Interviewer: What is the target?

Designer: A DUF397 domain-containing protein from Nocardia uniformis. The binder is a nanobody.

Interviewer: Here is the target sequence: MNTSTTAPRSGWFKASFSSQSSNCVEVRFGEASVLIRDSKYHGDPFRQPVVSIPTAIWESFLKIVTGTPVDATVIQRLPVIDRDEGTGRTAIRDLHGVCLVYTADEWMAFTAGIYAGEFTPAAA

And the starting nanobody, numbered sequentially along its chain: QVQLVESGGGLVQAGGSLRLSCAASGSNFSTSDFGWYRQAPGKQRELVAAIFSSGGAVYADSVKGRFTLSRDNAKNTVYLQMNSLKPEDTAVYYCNVLSGLEYWGQGTQVTVSS

Backbone model:
């Protein structure tokens, strides 16, 4: 990450490839977990759905997003990613039943951010 | 498996244009996602544009509106059309398959003089 894009990443952030700031995958790095939410959410902020992924397997989640093979025992601990080819939408569902749904454009921007290294803790 | 060869770099004055080519060989071109990266001296390699097998493309803010990524399935080639070039675009440009290669080619040098 170069200095022109290195504003401190505290709290929620998104890929630099996102087309609009209000329509994107948002990510927050915590100590034990990495959190994912949908910036399109307009309801009660105390009830906003959040997918949680253990920090130790966050890189494995990024691999499954990009289609890179991951050990089957790790996959069982990750959210399920469902792609609807008819609509182009992508859903992620965690082990607690939390579900987030993204448009094709939102997911492409997130995926490009992964390829650009923007979602690794060292790059944040 | 896709093997990639970059070409089309050169010296150009600011405001000029270049078209970079990324010729792919091997199977699965039409199902692969491709990206162009660049690396200026002393800086980290950065993704500037990506094109997905769906045909959708995304661009870094620094090049949006000036660069256009396209693909030609008949020629198994990805193109980066670079217009309105600035000295800040000076870098070695690399093409890669987004989902897998650990290794980078030699790239193609783009130099934009003021």

Where is the site?

Designer: It spans a target loop, Lys14 to Ser19, and a helical surface including Met108 to Ala116. Initially, the binder's Leu47 rests on target Phe17, Ala112 and Ala116, and Val58 on Phe17. Binder Phe52 lies against Met108 and Thr111, and Leu98 against Tyr115. Every structure and outcome here comes from computer prediction, with nothing measured in a lab.

Interviewer: Which direction does binding move with the binder substitutions Gly56 to Ala and Leu98 to Ile?

Designer: Downward, in the prediction. Gly56 in CDR2 grazes target Met108, and Leu98 in CDR3 meets Tyr115. The mutant has no reliable placement, so neither substitution can be singled out.

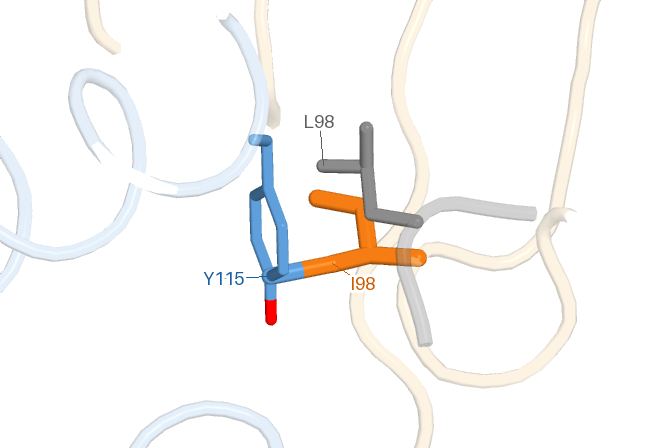
Leu98 to Ile beside target Tyr115, with the old side chain gray, the new one orange and target residues blue. In every panel, a dashed line is a polar contact in that particular model; a bond that most other predictions lack is treated as absent in the text.

Interviewer: Predict the outcome of Tyr59 to Gln with Leu98 to Gln.

Designer: Complex formation is predicted to be strongly disfavoured. Tyr59 in CDR2 only brushes target Phe17. A polar amide may replace leucine poorly against the Tyr115 ring, but no dependable pose emerges to show it.

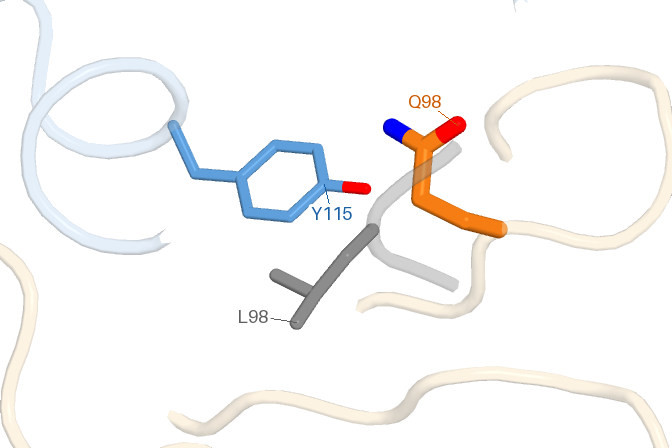
Leu98 to Gln near target Tyr115, overlaid on the earlier design's pose.

Interviewer: Is Phe52 to Trp with Tyr59 to Phe deleterious?

Designer: Yes, it is predicted to be. Trp52 in CDR2 still covers target Met108 and Thr111, and Phe59 still skims Phe17, so the contacts don't explain the loss.

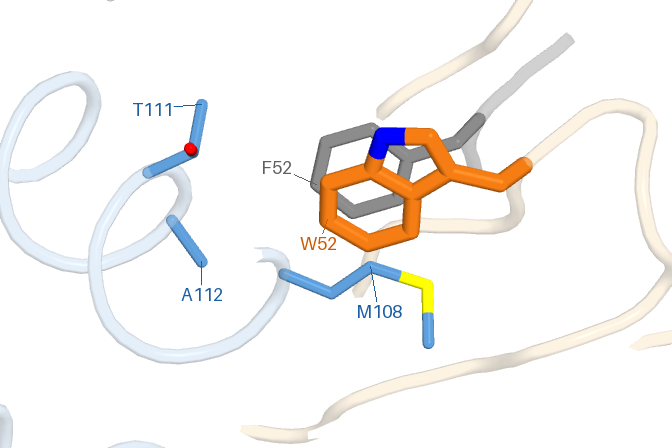
Phe52 to Trp with target Met108, Thr111 and Ala112.

Interviewer: Which way does binding go with Tyr59 to Val and Ser99 to Thr?

Designer: Upward, as modelled. Val59 forms a backbone-to-backbone hydrogen bond with target Ser18. Binder Asp61 gains another with Ser16, and Lys64 settles against Ser18. Ser99 lightly touches target Thr66, Thr68 and Tyr115; Thr99 keeps only the last. Removing the bulky ring may let the backbones approach, though the substitutions aren't separated. Both are kept in the working design.

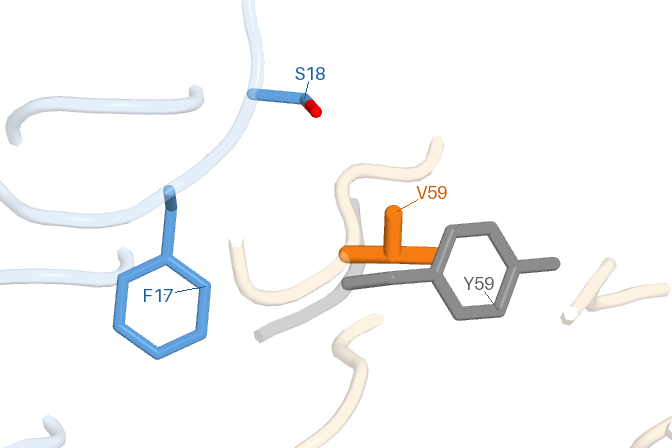
Tyr59 to Val beside target Phe17 and Ser18.

Interviewer: What is the predicted outcome of Ala57 to Phe with Leu98 to Phe?

Designer: Complex formation is expected to be disfavoured. Phe57 loses alanine's faint touch on target Met108. Phe98 stays on Tyr115, which gains hydrogen bonds from binder Asp33 and Tyr37, but both backbone bonds to the target loop vanish. That looks like a poor trade.

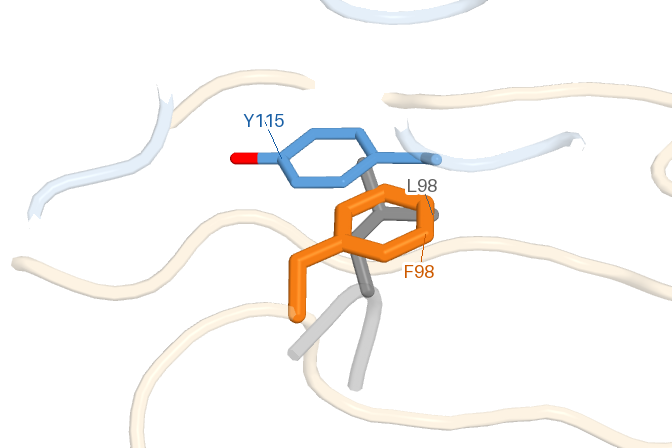
Leu98 to Phe against target Tyr115.

Interviewer: Is Ala57 to Tyr with Gly100 to Asp deleterious?

Designer: No, it is predicted to be advantageous, and both join the working design. The contacts leave this unexplained: Tyr57, like alanine, just grazes target Met108, and position 100 in CDR3 has no lasting contact before or after.

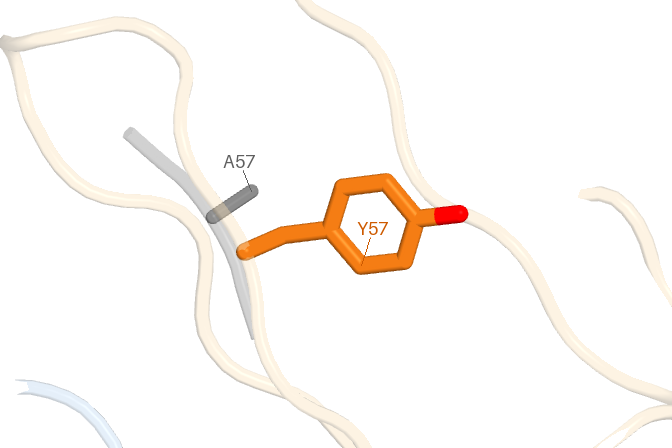
Ala57 to Tyr, with no target residue close enough to draw.

Interviewer: Where does binding move with Gly56 to Met?

Designer: Downward, by prediction, although methionine turns a glancing contact with target Met108 into packing against Ala104 and Met108. Perhaps CDR2 needs glycine's backbone freedom here.

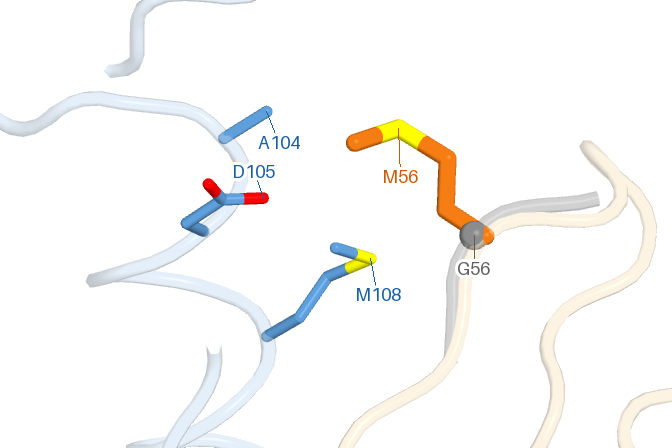
Gly56 to Met with target Ala104, Asp105 and Met108.

Interviewer: Predict what Tyr57 to Arg does to the complex.

Designer: Its formation is predicted to be heavily disfavoured. Arginine adds only faint contacts with target Ser18 and Ser19 to the one with Met108, while binder Thr99 loses the packing it has on Tyr115 in the working design. The effect may therefore be indirect.

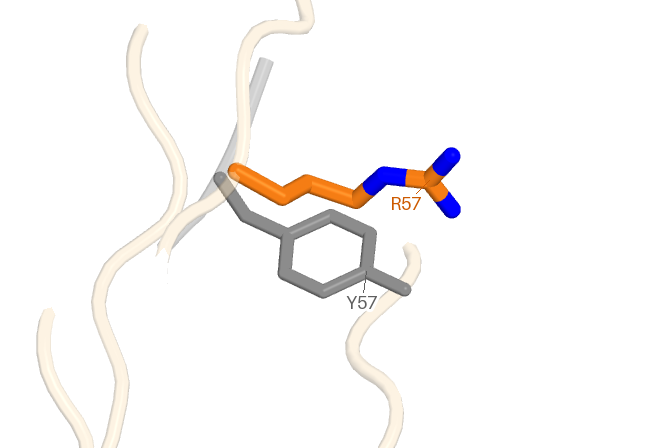
Tyr57 to Arg, with no target residue within drawing range.

Interviewer: Is Tyr57 to Thr with Val59 to Tyr harmful?

Designer: Yes, severely, in the prediction. Thr57 has no steady contact, and Tyr59 swaps the backbone bond to target Ser18 for a brush with Phe17. Binder Val58 slips from Ser18 and Ala109 toward Ala112, and Ala60 leaves Phe17. This fits the idea that a ring at 59 holds the loop away.

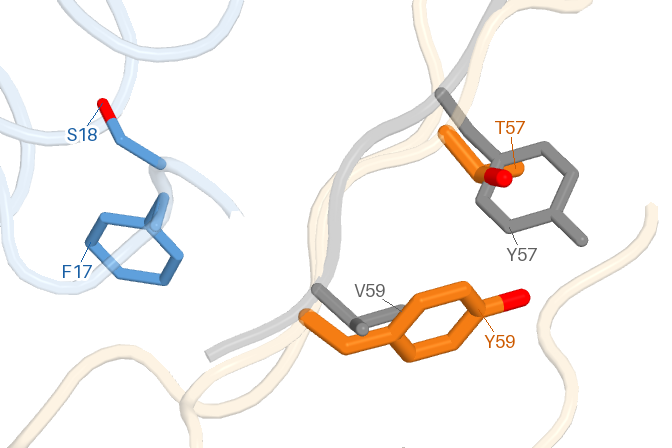
Val59 to Tyr and Tyr57 to Thr, with target Phe17 and Ser18.

Interviewer: Which direction does binding take with Phe52 to Leu?

Designer: Sharply downward, as computed, with no trustworthy pose. Leucine is still hydrophobic, so target Met108 and Thr111 probably call for the broad, flat face of a ring.

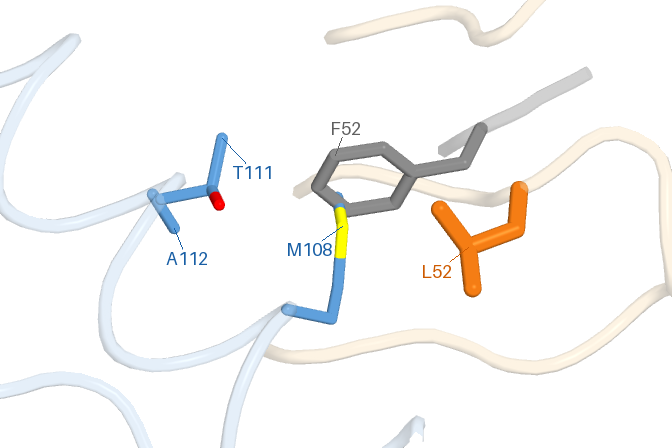
Phe52 to Leu with target Met108, Thr111 and Ala112.

Interviewer: Predict the outcome of Phe52 to Val with Val59 to Pro.

Designer: Complex formation is predicted to be strongly disfavoured, and the binder's position becomes uncertain. Valine offers target Met108 less surface, and proline restricts the backbone that bonds to Ser18. Either could matter.

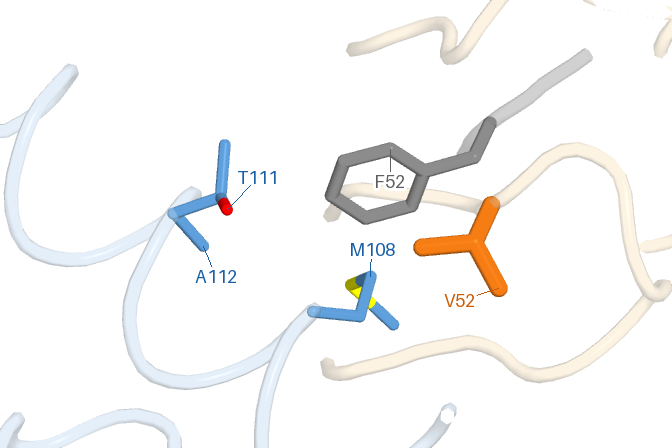
Phe52 to Val with target Met108, Thr111 and Ala112.

Interviewer: Is Val59 to Phe with Leu98 to Phe deleterious?

Designer: Yes, according to the prediction. The pose shifts: Phe98 remains on target Tyr115, joined by binder Tyr37 and Phe52. But Phe59 merely skims Phe17, the Ser18 backbone bond is gone, and binder Val58 and Ala60 lose packing. Again, gains at Tyr115 accompany losses at the loop.

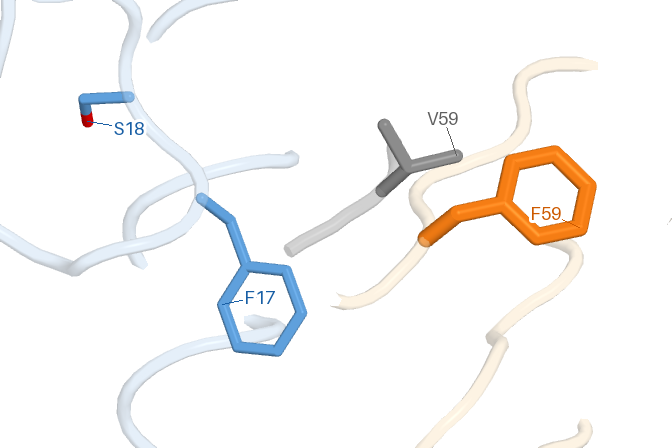
Val59 to Phe beside target Phe17 and Ser18.

Interviewer: How does binding move with Phe52 to Ser and Thr99 to Lys?

Designer: Far downward, as modelled, without a credible pose. The ring on target Met108 and Thr111 is removed, and a long, charged side chain replaces the threonine on Tyr115. Ring loss could suffice, judging from Leu52.

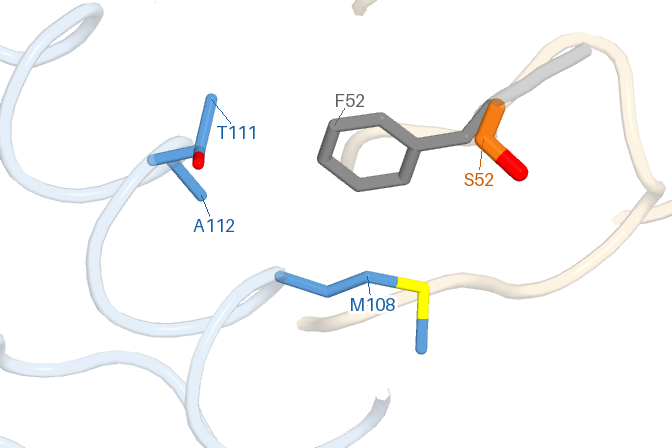
Phe52 to Ser near target Met108, Thr111 and Ala112, superimposed on the earlier design's pose.

Interviewer: What outcome is expected for Phe52 to Asn with Val58 to His?

Designer: Complex formation is predicted to be greatly disfavoured, with no reliable placement. Val58 in CDR2 nestles among target Phe17, Ser18, Ser19, Met108 and Ala109. Histidine might crowd that space, but the missing Phe52 ring obscures its effect.

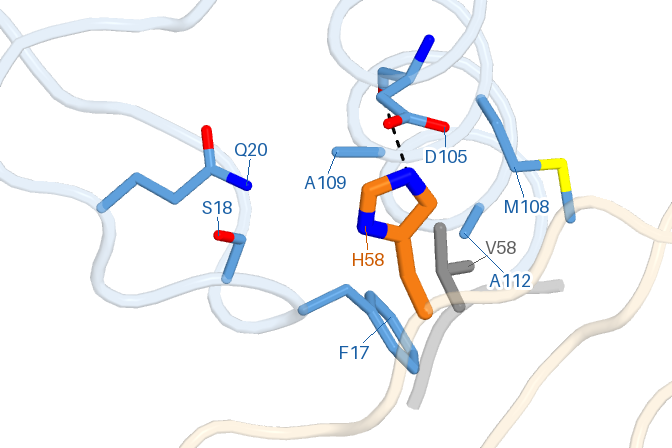
Val58 to His amid target residues including Phe17, Ser18, Met108 and Ala109.

Interviewer: Is Phe52 to Lys with Val58 to Ser deleterious?

Designer: Yes, it is computed to be highly so, and the pose is again unresolved. Both substitutions put polar groups where hydrophobic ones meet target Met108. With Phe52 gone, this says little about serine itself.

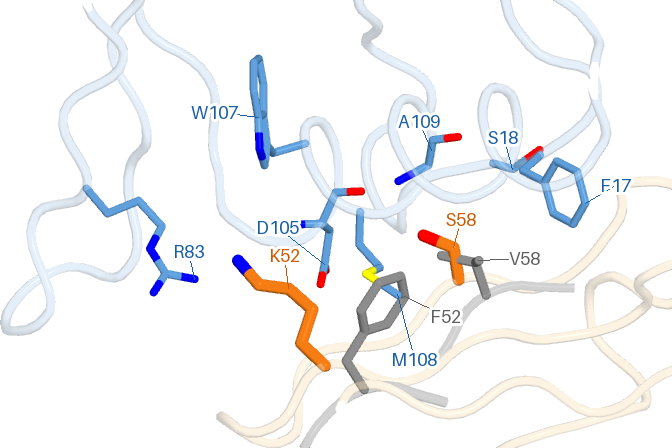
Val58 to Ser and Phe52 to Lys, with target residues including Phe17, Trp107 and Met108.

Interviewer: Which direction does binding move with Tyr57 to Ser and Val59 to Thr?

Designer: Downward, in the prediction. Ser57 lightly touches target Ser19 and Met108. Thr59, branched like valine, preserves the Ser18 backbone bond. However, binder Asp61 loses the working design's salt bridge to Lys14 and hydrogen bond to Ser18, and Lys64 leaves Ser18. The backbone bond alone seems insufficient.

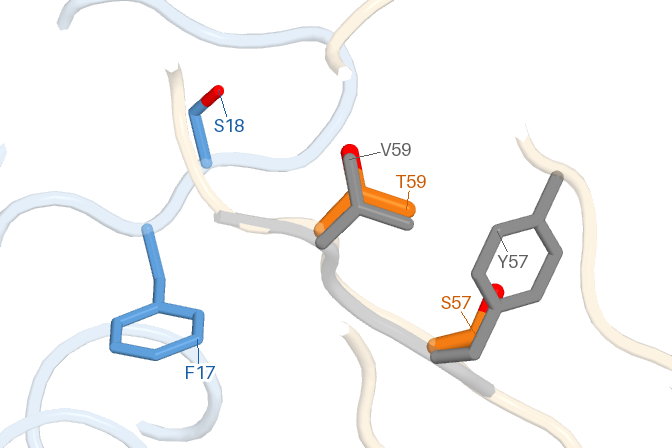
Val59 to Thr and Tyr57 to Ser, with target Phe17 and Ser18.

Interviewer: Predict the outcome of Val58 to Ala.

Designer: Complex formation is predicted to be favoured, and Ala58 enters the working design. Valine's close packing gives way to light contact with the same target residues, plus Ala112. A methyl group may fit more comfortably between loop and helix.

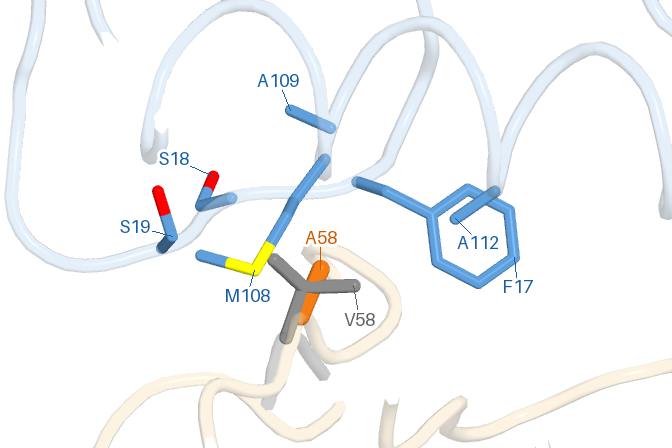
Val58 to Ala among target Phe17, Ser18, Ser19, Met108, Ala109 and Ala112.

Interviewer: Is Phe52 to Leu with Tyr57 to Arg deleterious?

Designer: Yes, the predicted loss is large, and no dependable pose remains. Phe52's packing on target Met108 and Thr111 is given up, along with Tyr57's light contacts. Each substitution already fares badly alone.

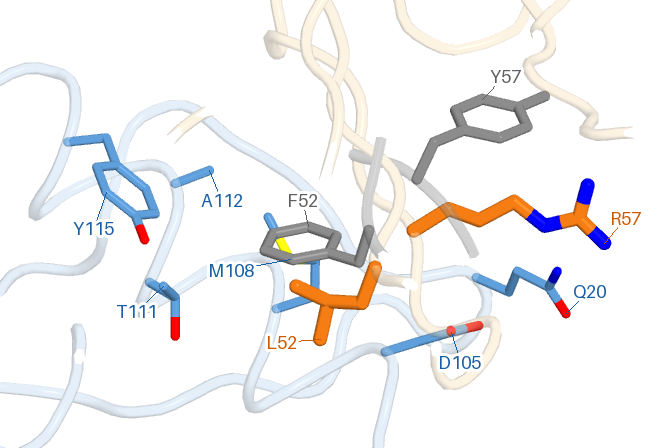
Tyr57 to Arg and Phe52 to Leu, with target residues including Met108, Thr111 and Tyr115.

Interviewer: Which way does binding go with Gly56 to Ser and Tyr57 to Glu?

Designer: Steeply downward, as modelled. Ser56 presses more closely on target Met108 than glycine does, while Glu57 leaves Met108 and still grazes Ser18 and Ser19. These small shifts hardly explain the drop; lost flexibility or the new charge might.

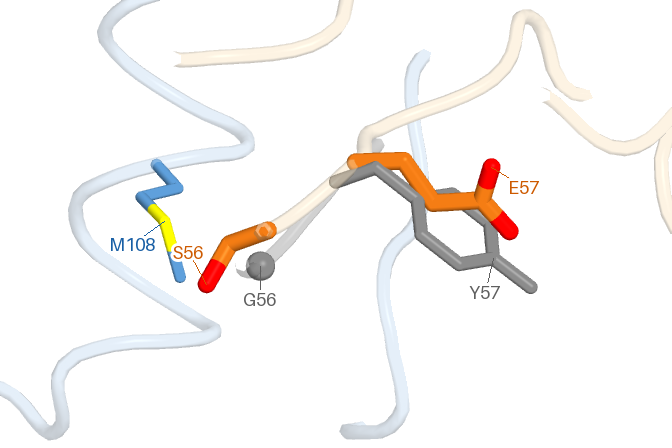
Tyr57 to Glu and Gly56 to Ser beside target Met108.

Interviewer: Which design is best overall?

Designer: The one carrying Tyr57, Ala58, Val59, Thr99 and Asp100. It is predicted to bind far better than the start, with moderate confidence in its interface.

Its sequence is: QVQLVESGGGLVQAGGSLRLSCAASGSNFSTSDFGWYRQAPGKQRELVAAIFSSGGYAVADSVKGRFTLSRDNAKNTVYLQMNSLKPEDTAVYYCNVLTDLEYWGQGTQVTVSS

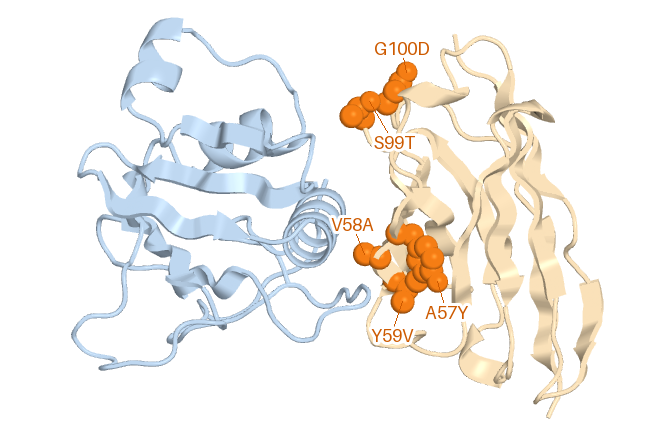
The final complex, with the target pale blue, the binder pale orange and side chains that differ from the start as orange spheres.

Interviewer: What does this target want from a binder?

Designer: The predictions favour hydrophobic cover on the helix: Phe52 on target Met108 and Thr111, Leu98 and Thr99 on Tyr115, and framework Leu47 across Phe17, Tyr115 and Ala116. At the target loop, they favour compact Val59 with its backbone bonded to Ser18, Ala60 on Phe17, Lys64 on Ser18, and acidic Asp61 engaging Lys14, Ser16 and Ser18.

They also prefer glycine at binder position 56, tyrosine at 57 and a small alanine at 58, although Tyr57's gain cannot be separated from Asp100's. They argue against replacing Phe52, placing a ring at 59 or a charge at 57, and adding contacts at Tyr115 at the expense of the loop.